# Nanobody replacements against a DUF86 domain-containing protein

The target is a DUF86 domain-containing protein from Planctomycetota; the sequence shown may be a single domain of it. DUF stands for "domain of unknown function". Its binding site is made mostly of helical residues, running from Arg70 to His81 and from Glu89 to Lys101, with a loop around Tyr83 to Glu87 between them. Target residues Leu75, Val78, Ile86 and Ile94 offer greasy surface. Around them lie polar and charged groups, including Gln71, Asn74, Glu87, Glu89, Glu97 and His98.

Target sequence: MQPETRKFLYDVFQACEGLLEFTEGKNLADYKAELLLRSGVERQLMIIGEALSQAEKIDSNISNTISNIRQIVNLRNVIVHGYSTIENETIWGILQEHVPKLHEQVKILLGK

The binder is a nanobody, a single antibody domain that makes contact mainly through three loops, CDR1 to CDR3. Both chains are numbered sequentially, not by an antibody scheme. Every structure and outcome below was computed: no binder described here was made or tested, and all effects on binding are predictions.

Starting nanobody: EVQLVESGGGLVQAGGSLRLSCVASGITADESFLAWYRQPPGNERDWVATILGDLTNAADSVKGRFTVSRDNAKNTLYLQMNSLEPEDTATYYCWDYMKGIWGQGTLVTVSS

In silico complex, binder last:
């Protein structure tokens, strides 16, 4: 693995750990009610999508391990470009379903 | 030339079912992020359901009755609508968050 790819994957791993920490003990109602939580979550999702896009550009083989890479990059593009806001329910579903899976996949690639 | 074309609308009795389709052309499945919205007569356009990869989510008002799904090979988004109520009467629209485009809509009328 190229050193630059490893750095981007580490950034993904750290952002995933942040998301898991931010959402610990929270539910959808908390997410809808807390602007600071939503802002922090969106920022971490943007970091994740950008880092995955850069890592894939250098080493496309990471897609053999990271199953949702295209969808996560698409999510970042929507958050950044702002054609419309994504429903809180959809973001919450991503936090519950995609983020834990991504966290484990990146852990495997990093040998953690 | 990205286009979204909805179909499957019509007149149905309360308690009935319909399946809506949205065919996306000019883009690939990897380039799209699709959702269903609806506009009841005389009202604003409301979110119905969203799909991203394997993740689906739906508005509380339709949860358990409506199911969103996608066939990537046909680049087609579906909305299975069961246990229809008169309040579900609306023009149903396909939306792409990535491209910022709507389809033309398909009218669903639920009679009591």
């Amino acid at each position: 693995m190229q050193p630059e790819t490893r750095k981007f994957l580490y950034d993904v791993f750290q952002a995933c750990e942040g998301l898991l920490e931010f959402t610990e003990g929270k539910n959808l109602a908390d997410y809808k009610a807390e602007l600071l939580l939503r802002s922090g979550v969106e920022r971490q999702l943007m970091i994740i999508g950008e880092a995955l896009s850069q890592a894939e550009k250098i080493d496309s083989n990471i897609s053999n391990t990271i199953s949702n890479i295209r969808q996560i990059v698409n999510l970042r593009n929507v958050i950044v470009h702002g054609y419309s806001t994504i429903e809180n329910e959809t973001i919450w579903g991503i936090l519950q379903e995609h983020v834990p899976k991504l966290h484990e996949q990146v852990k495997i690639l990093l040998g953690k | 030339e990205v286009q979204l074309v909805e179909s499957g609308g019509g007149l149905v009795q309360a308690g009935g079912s319909l399946r809506l389709s949205c065919v996306a052309s000019g883009i690939t499945a990897d380039e799209s992020f699709l959702a269903w919205y609806r506009q009841p007569p005389g009202n604003e356009r409301d979110w119905v359901a969203t799909i991203l990869g394997d993740l689906t989510n739906a508005a509380d008002s339709v949860k358990g009755r409506f199911t969103v799904s996608r066939d990537n090979a046909k680049n087609t988004l579906y909305l299975q609508m069961n246990s229809l109520e008169p309040e579900d009467t609306a023009t149903y629209y396909c939306w792409d968050y990535m491209k910022g485009i709507w389809g033309q809509g398909t009218l669903v009328t639920v009679s009591s």

In the starting model, CDR1 residue Phe33 lay against target residues Leu75, Val78 and Ile86. CDR2 covered the second helix through Leu52, Leu55 and Asn57. CDR3 supplied Trp95, Tyr97 and Met98, and framework residues Tyr37 and Trp47 hydrogen-bonded to the target's Glu87.

## Ser32→His / Asn57→Tyr

This trial changed CDR1 residue 32 and CDR2 residue 57 together. The pair underperformed the running best in silico, so the starting design was kept. Ser32 had made only slight contact with the target's Asn74, and His32 made none that lasted. Asn57 had hydrogen-bonded to the backbone of target Glu89; Tyr57 instead spread over Thr90, Gly93 and Ile94. The larger ring perhaps did not repay the lost hydrogen bond, though the two replacements were not separated.

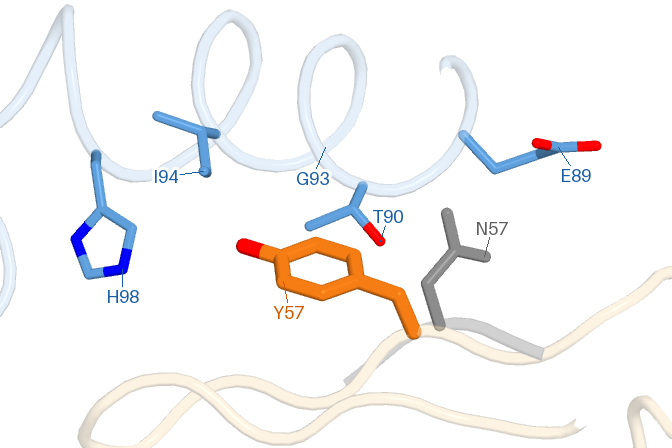
Close-up of Asn57→Tyr, with the old side chain in gray, the new one in orange and target residues Glu89, Thr90, Gly93, Ile94 and His98 in blue. In every panel, a dashed line is a polar contact in that particular model; a bond that most other predictions lack is treated as absent in the text.

## Gly53→Ala

Residue 53 sits in CDR2, near target residue Gln71. Here the replacement was predicted to be neutral, and the running best stayed unchanged. Glycine had little to offer Gln71, while alanine's methyl group made contact with both Gln71 and Asn68. That small gain in surface apparently counted for little in this background.

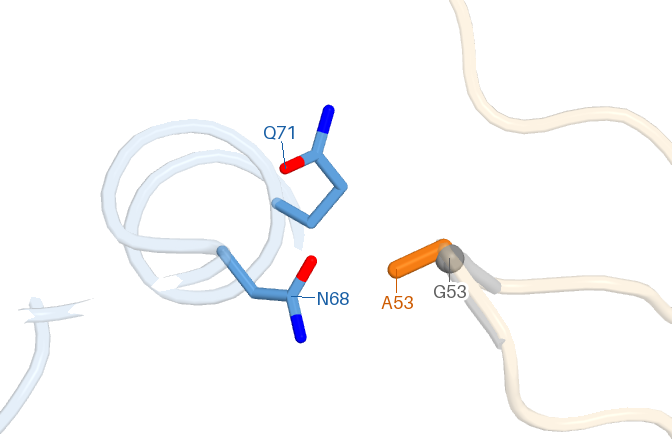
Close-up of Gly53→Ala beside target residues Asn68 and Gln71.

## Tyr97→Phe / Gly100→Arg

Both replacements fell in CDR3. Together they were predicted to be strongly deleterious, and neither was carried forward. Tyr97 had rested on the target's Val78 and hydrogen-bonded to Glu87. Phe97 kept the contact with Val78 and added Thr85 and Ile86, but without a hydroxyl it could not keep the hydrogen bond. Arg100 made only slight contact with target His81. Loss of the hydroxyl may have contributed, but the trial cannot divide the blame.

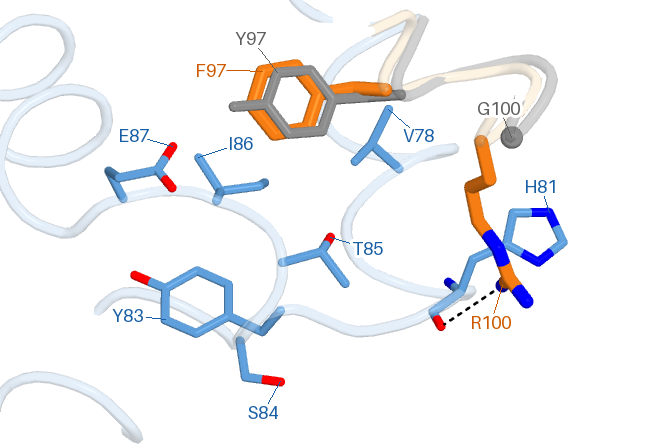
Close-up of Tyr97→Phe / Gly100→Arg with target residues Val78, His81, Tyr83, Ser84, Thr85, Ile86 and Glu87.

## Tyr97→Gly

This trial replaced CDR3 residue Tyr97 alone, removing its whole side chain. It was expected to reduce affinity greatly, and the starting design remained the running best. Only faint contact with target residues Val78 and Tyr83 was left, and the hydrogen bond to Glu87 was gone. Since nothing else was changed, the result points to the tyrosine side chain itself: glycine can supply neither its ring nor its hydroxyl.

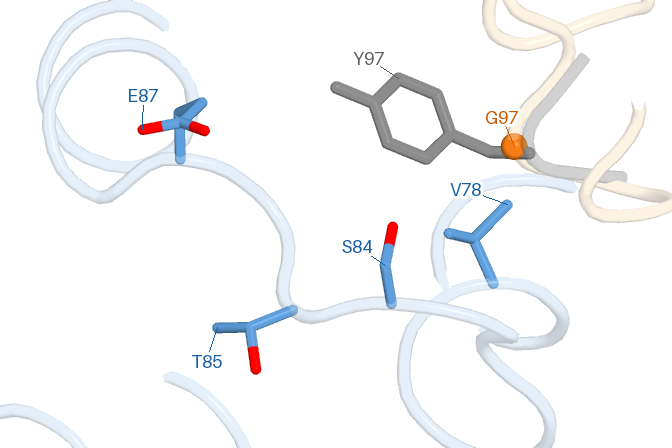
Close-up of Tyr97→Gly with target residues Val78, Ser84, Thr85 and Glu87.

## Leu55→Phe / Tyr97→Val

One replacement was in CDR2 and the other in CDR3. The combination underperformed the running best by a wide margin in silico and was dropped. Leu55 had lain against target residues Gly93, Ile94, Glu97 and His98, while Tyr97 had served Val78 and Glu87. The model gave no reliable placement for the new side chains, so no contacts can explain the result. Valine does lack tyrosine's ring and hydroxyl, but the effect of Phe55 remains unknown.

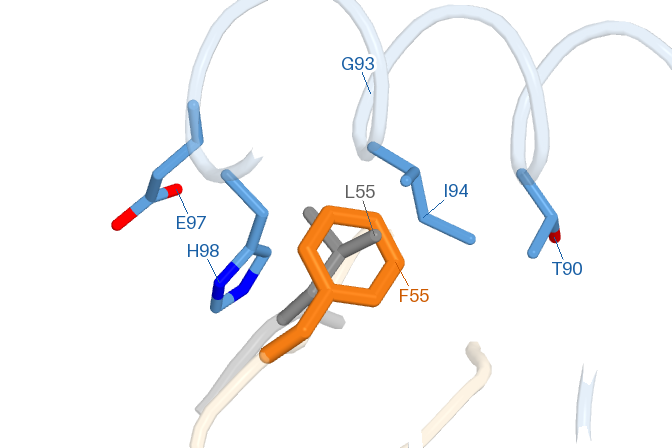
Close-up of Leu55→Phe with target residues Thr90, Gly93, Ile94, Glu97 and His98.

## Tyr97→Asp

Here CDR3 residue Tyr97 gave way to a short, negatively charged side chain. The replacement was predicted to be severely harmful, leaving the running best as it was. The position of Asp97 could not be modelled with confidence, so its contacts are unknown. A likely factor is charge: tyrosine had hydrogen-bonded to the target's Glu87, whereas aspartate would bring a second negative group towards it.

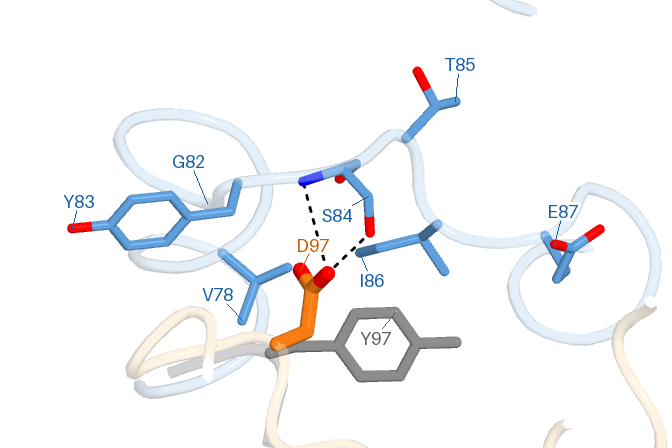
Close-up of Tyr97→Asp with target residues Val78, Gly82, Tyr83, Ser84, Thr85, Ile86 and Glu87.

## Phe33→Asn / Thr50→Ser

The trial paired a CDR1 replacement with one in CDR2. In silico it fell far short of the running best, which was retained. Phe33 had covered target residues Leu75, Val78 and Ile86. Asn33 held on to Val78 and hydrogen-bonded to Asn74, but lost the other two. Ser50 preserved Thr50's hydrogen bond to Glu87. The nanobody also shifted on the target, which complicates the comparison; a polar side chain on this greasy patch is a plausible cause.

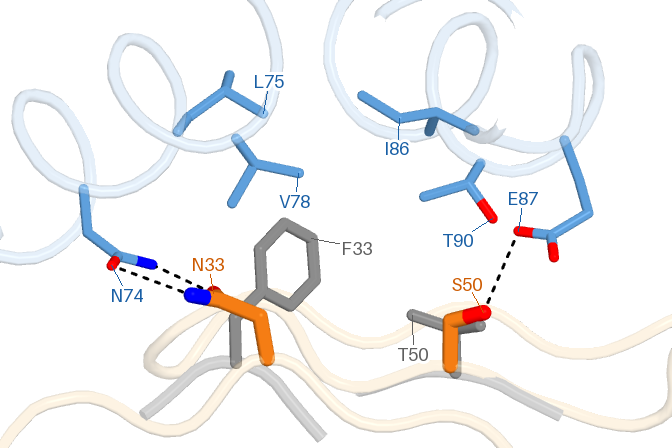
Close-up of Phe33→Asn / Thr50→Ser with target residues Asn74, Leu75, Val78, Ile86, Glu87 and Thr90.

## Tyr97→Glu

Glutamate was placed at CDR3 residue 97, where tyrosine had contacted target Val78 and hydrogen-bonded to Glu87. A large loss of affinity was expected, and the replacement was not kept. Once more the model did not settle on a trustworthy arrangement, so the new contacts cannot be described. Repulsion between Glu97 and the target's Glu87 is a reasonable inference, as both carry negative charge.

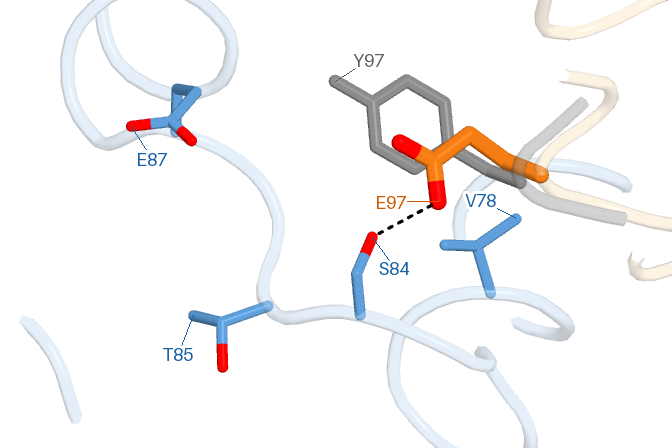
Close-up of Tyr97→Glu with target residues Val78, Ser84, Thr85 and Glu87.

## Thr50→Arg

Residue 50, at the start of CDR2, changed from a small polar side chain to a long, positively charged one. The replacement was predicted to be highly deleterious, and Thr50 stayed in the running best. Arg50 exchanged the hydrogen bond to target Glu87 for one to Thr90, which it also touched, while Phe33 lost its contact with Leu75. Arginine's size may have been poorly tolerated here; the contacts alone do not account for so large a drop.

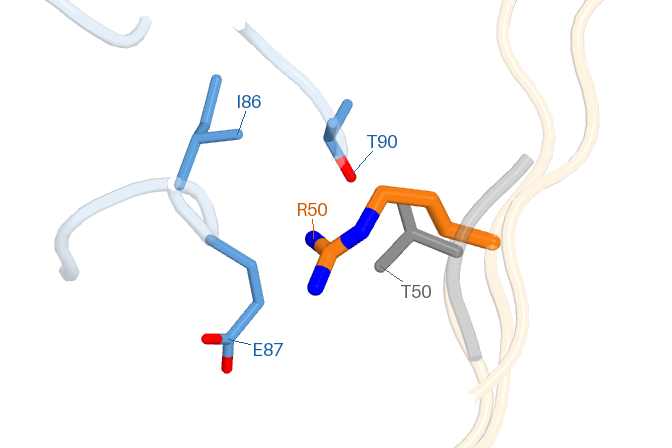
Close-up of Thr50→Arg with target residues Ile86, Glu87 and Thr90.

## Leu52→Trp / Met98→Leu

This pair joined a CDR2 replacement to one in CDR3. It outperformed the running best in silico, and both replacements were carried forward. Leu52 had covered target residues Gln71 and Ile94. Trp52 reached Gln71, Ile72, Leu75, Ile94 and His98, and its side chain hydrogen-bonded to the backbone of Gln71. Leu98 kept Met98's contact with Asn74 and added Val78. Tryptophan's large aromatic surface probably helped, but the share due to Leu98 is unresolved.

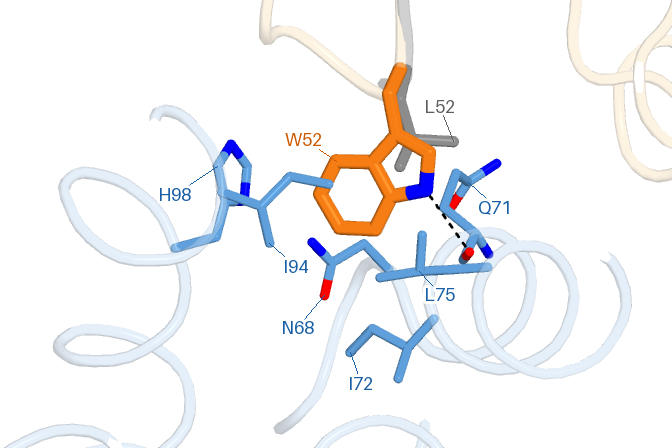
Close-up of Leu52→Trp with target residues Asn68, Gln71, Ile72, Leu75, Ile94 and His98.

## Thr50→Ser / Tyr97→Asn

These replacements, in CDR2 and CDR3, were tried on the design carrying Trp52 and Leu98. They were predicted to be very harmful, and that design stood. Ser50 again kept the hydrogen bond to target Glu87. Asn97 formed several hydrogen bonds with Tyr83 and Ser84 and still touched Val78, but no longer bonded to Glu87. New polar contacts evidently did not make up for what was lost, perhaps including tyrosine's aromatic ring.

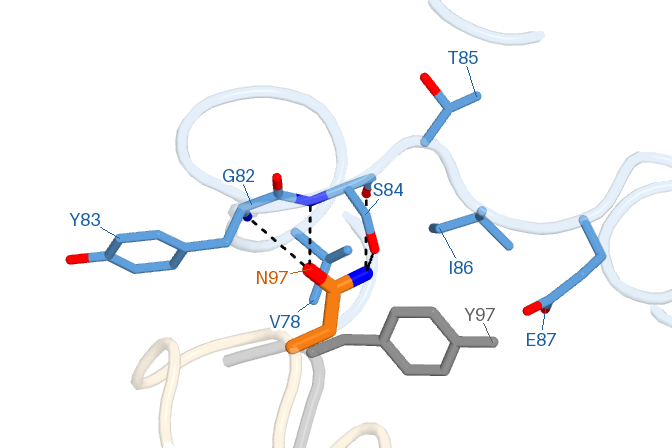
Close-up of Tyr97→Asn with target residues Val78, Gly82, Tyr83, Ser84, Thr85, Ile86 and Glu87.

## Gly53→Ala, with Trp52 and Leu98 present

The same CDR2 replacement was tried again, now in the new background. This time it was predicted to be beneficial, and Ala53 joined the running best. Glycine had made slight contact with target Gln71; alanine made a firmer one. The added methyl group offers a modest reason for the gain, but the contacts do not show why it mattered here and not in the starting design.

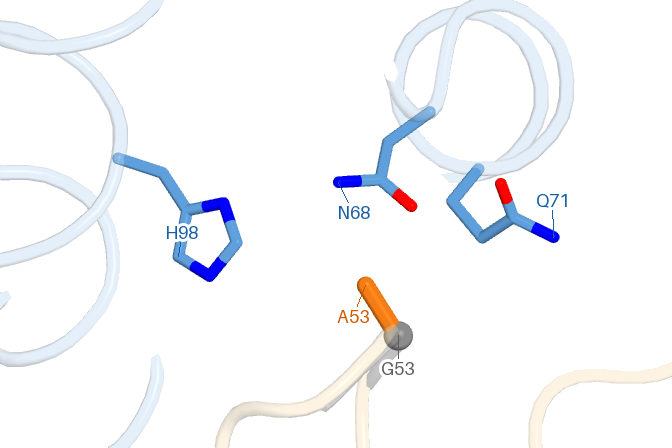
Close-up of Gly53→Ala with target residues Asn68, Gln71 and His98.

## Glu31→Asp

This replacement shortened an acidic side chain in CDR1 while keeping its charge. It was predicted to be harmless but no improvement, so Glu31 was retained. Glu31 had no lasting contact with the target in the running best, whereas Asp31 formed a salt bridge with Arg70. Opposite charges suit one another, yet this added pairing brought no predicted advantage.

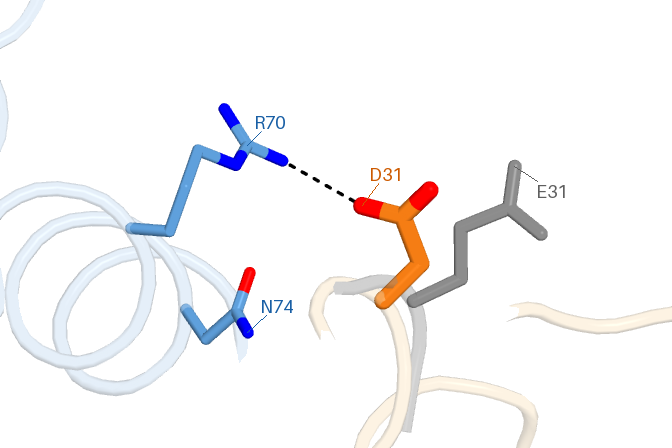
Close-up of Glu31→Asp with target residues Arg70 and Asn74.

## Gly100→Phe

Near the end of CDR3, the smallest residue was replaced by a large aromatic one. The variant underperformed the running best in silico, and Gly100 was kept. Phe100 gained contact with target His81, but neighboring Trp95 lost both its contact with Tyr83 and its hydrogen bond to Ser84. The bulk of phenylalanine may have disturbed Trp95, costing more than the new contact returned.

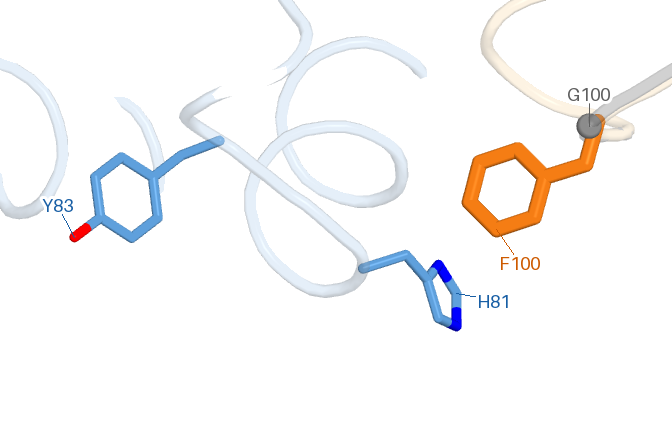
Close-up of Gly100→Phe with target residues His81 and Tyr83.

## Phe33→Met / Asn57→Thr

CDR1 residue 33 and CDR2 residue 57 were changed together. The pair was expected to enhance affinity, and both replacements entered the running best. Phe33 had touched target Val78 and Ile86; Met33 touched Ile86 and Thr90. Thr57 gave up Asn57's hydrogen bond to the backbone of Glu89 but formed one with Thr90, while still contacting Glu89. Thr50 lost its hydrogen bond to Glu87, so that bond was evidently not indispensable. Small, polar Thr57 seems well suited to its surroundings, although the benefit cannot be assigned to either replacement.

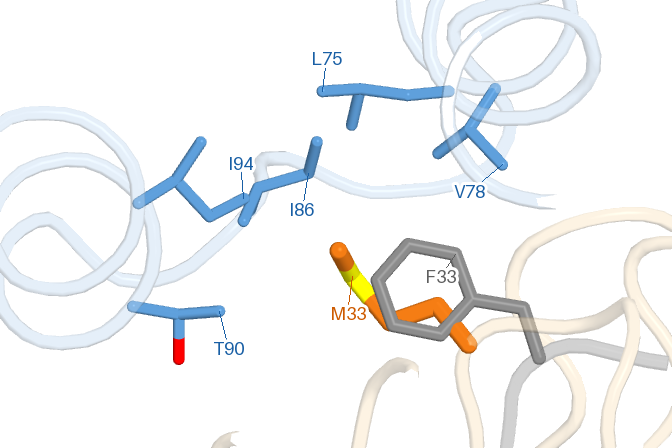
Close-up of Phe33→Met with target residues Leu75, Val78, Ile86, Thr90 and Ile94.

## Ala53→Pro / Leu55→Tyr

Both replacements were in CDR2. They were predicted to be deleterious as a pair, and Ala53 and Leu55 remained. Pro53 touched more of the target than Ala53 had, adding Asn68 and His98 to Gln71. Tyr55 kept Gly93 but exchanged Ile94 for Glu97. Meanwhile, Trp52 lost its hydrogen bond to the backbone of Gln71, and Asp54 lost its bond to His98. Those losses may outweigh the extra surface, but which replacement caused them is unclear.

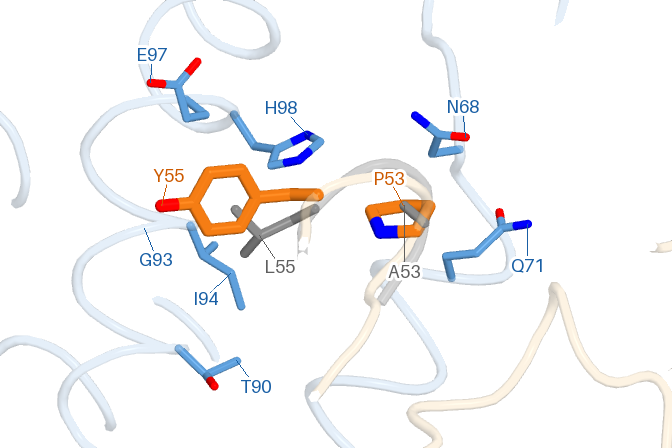
Close-up of Ala53→Pro / Leu55→Tyr with target residues Asn68, Gln71, Thr90, Gly93, Ile94, Glu97 and His98.

## Glu31→Asp / Lys99→His

This trial combined a CDR1 replacement with one in CDR3. The two were predicted to be neutral overall, and neither was adopted. Glu31 had contacted target Arg70, and its backbone had hydrogen-bonded to Asn74; Asp31 kept only the backbone bond. At position 99, lysine and histidine alike made little contact with Tyr83. Both sites appear tolerant, though opposing small effects could have cancelled.

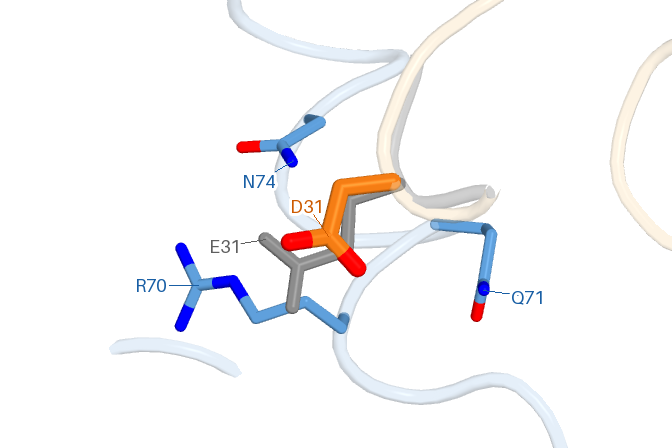
Close-up of Glu31→Asp with target residues Arg70, Gln71 and Asn74.

## Met33→Leu

One greasy side chain was exchanged for another in CDR1. The replacement performed on a par with the running best in silico, so Met33 was kept. Leu33 still touched target Ile86 but lost Thr90. Elsewhere, Trp47 and Thr50 gained hydrogen bonds to Glu87. The similar greasy character of methionine and leucine fits the lack of any clear difference.

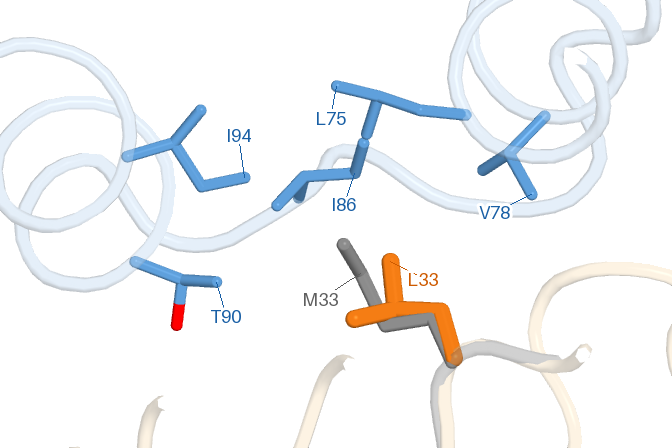
Close-up of Met33→Leu with target residues Leu75, Val78, Ile86, Thr90 and Ile94.

## The final design

The overall best was the design with Met33, Trp52, Ala53, Thr57 and Leu98. It was predicted to outperform the starting nanobody by a large margin, with a confidently modelled interface.

Final nanobody: EVQLVESGGGLVQAGGSLRLSCVASGITADESMLAWYRQPPGNERDWVATIWADLTTAADSVKGRFTVSRDNAKNTLYLQMNSLEPEDTATYYCWDYLKGIWGQGTLVTVSS

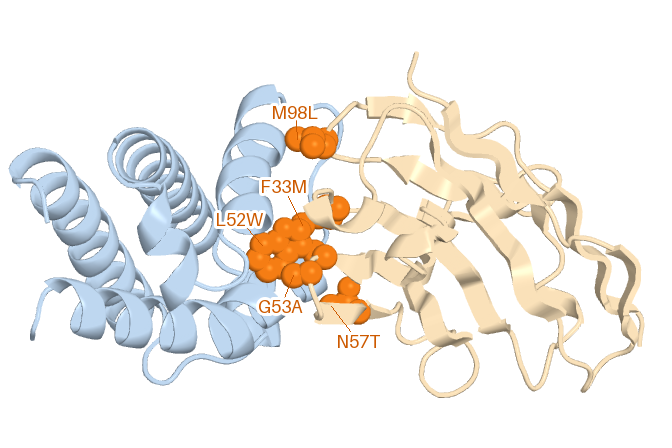
The whole final complex, with the target in pale blue, the nanobody in pale orange and the side chains that differ from the start as orange spheres.

## What this target wants from a binder

The predictions most clearly favor tyrosine at binder position 97. It pairs an aromatic surface for target Val78 and Ile86 with a hydrogen bond to Glu87. Glycine, aspartate and glutamate were each strongly harmful alone; phenylalanine, valine and asparagine fared as badly, but only alongside other replacements. Acidic side chains are best avoided there.

In CDR2, a broad aromatic residue at 52 is favored for reaching Gln71, Leu75 and Ile94, with Leu98 in CDR3 as its untested partner in that gain. Alanine at 53 helped once both were present. Leucine is the safer choice at 55, since both aromatic alternatives came in losing pairs. A small polar threonine at 57 looks promising, though it arrived with Met33. At 50, arginine is to be avoided; serine was never tested alone.

Position 33 faces greasy surface and accepted methionine or leucine equally well, while asparagine appeared only in a losing pair. Glycine is preferred at 100, where phenylalanine was harmful and arginine was part of a harmful pair. Position 31 tolerated either acidic residue.

More contacts did not always mean a better prediction. What the predictions favor is greasy and aromatic cover over the target's central patch, with Tyr97's link to Glu87 kept intact.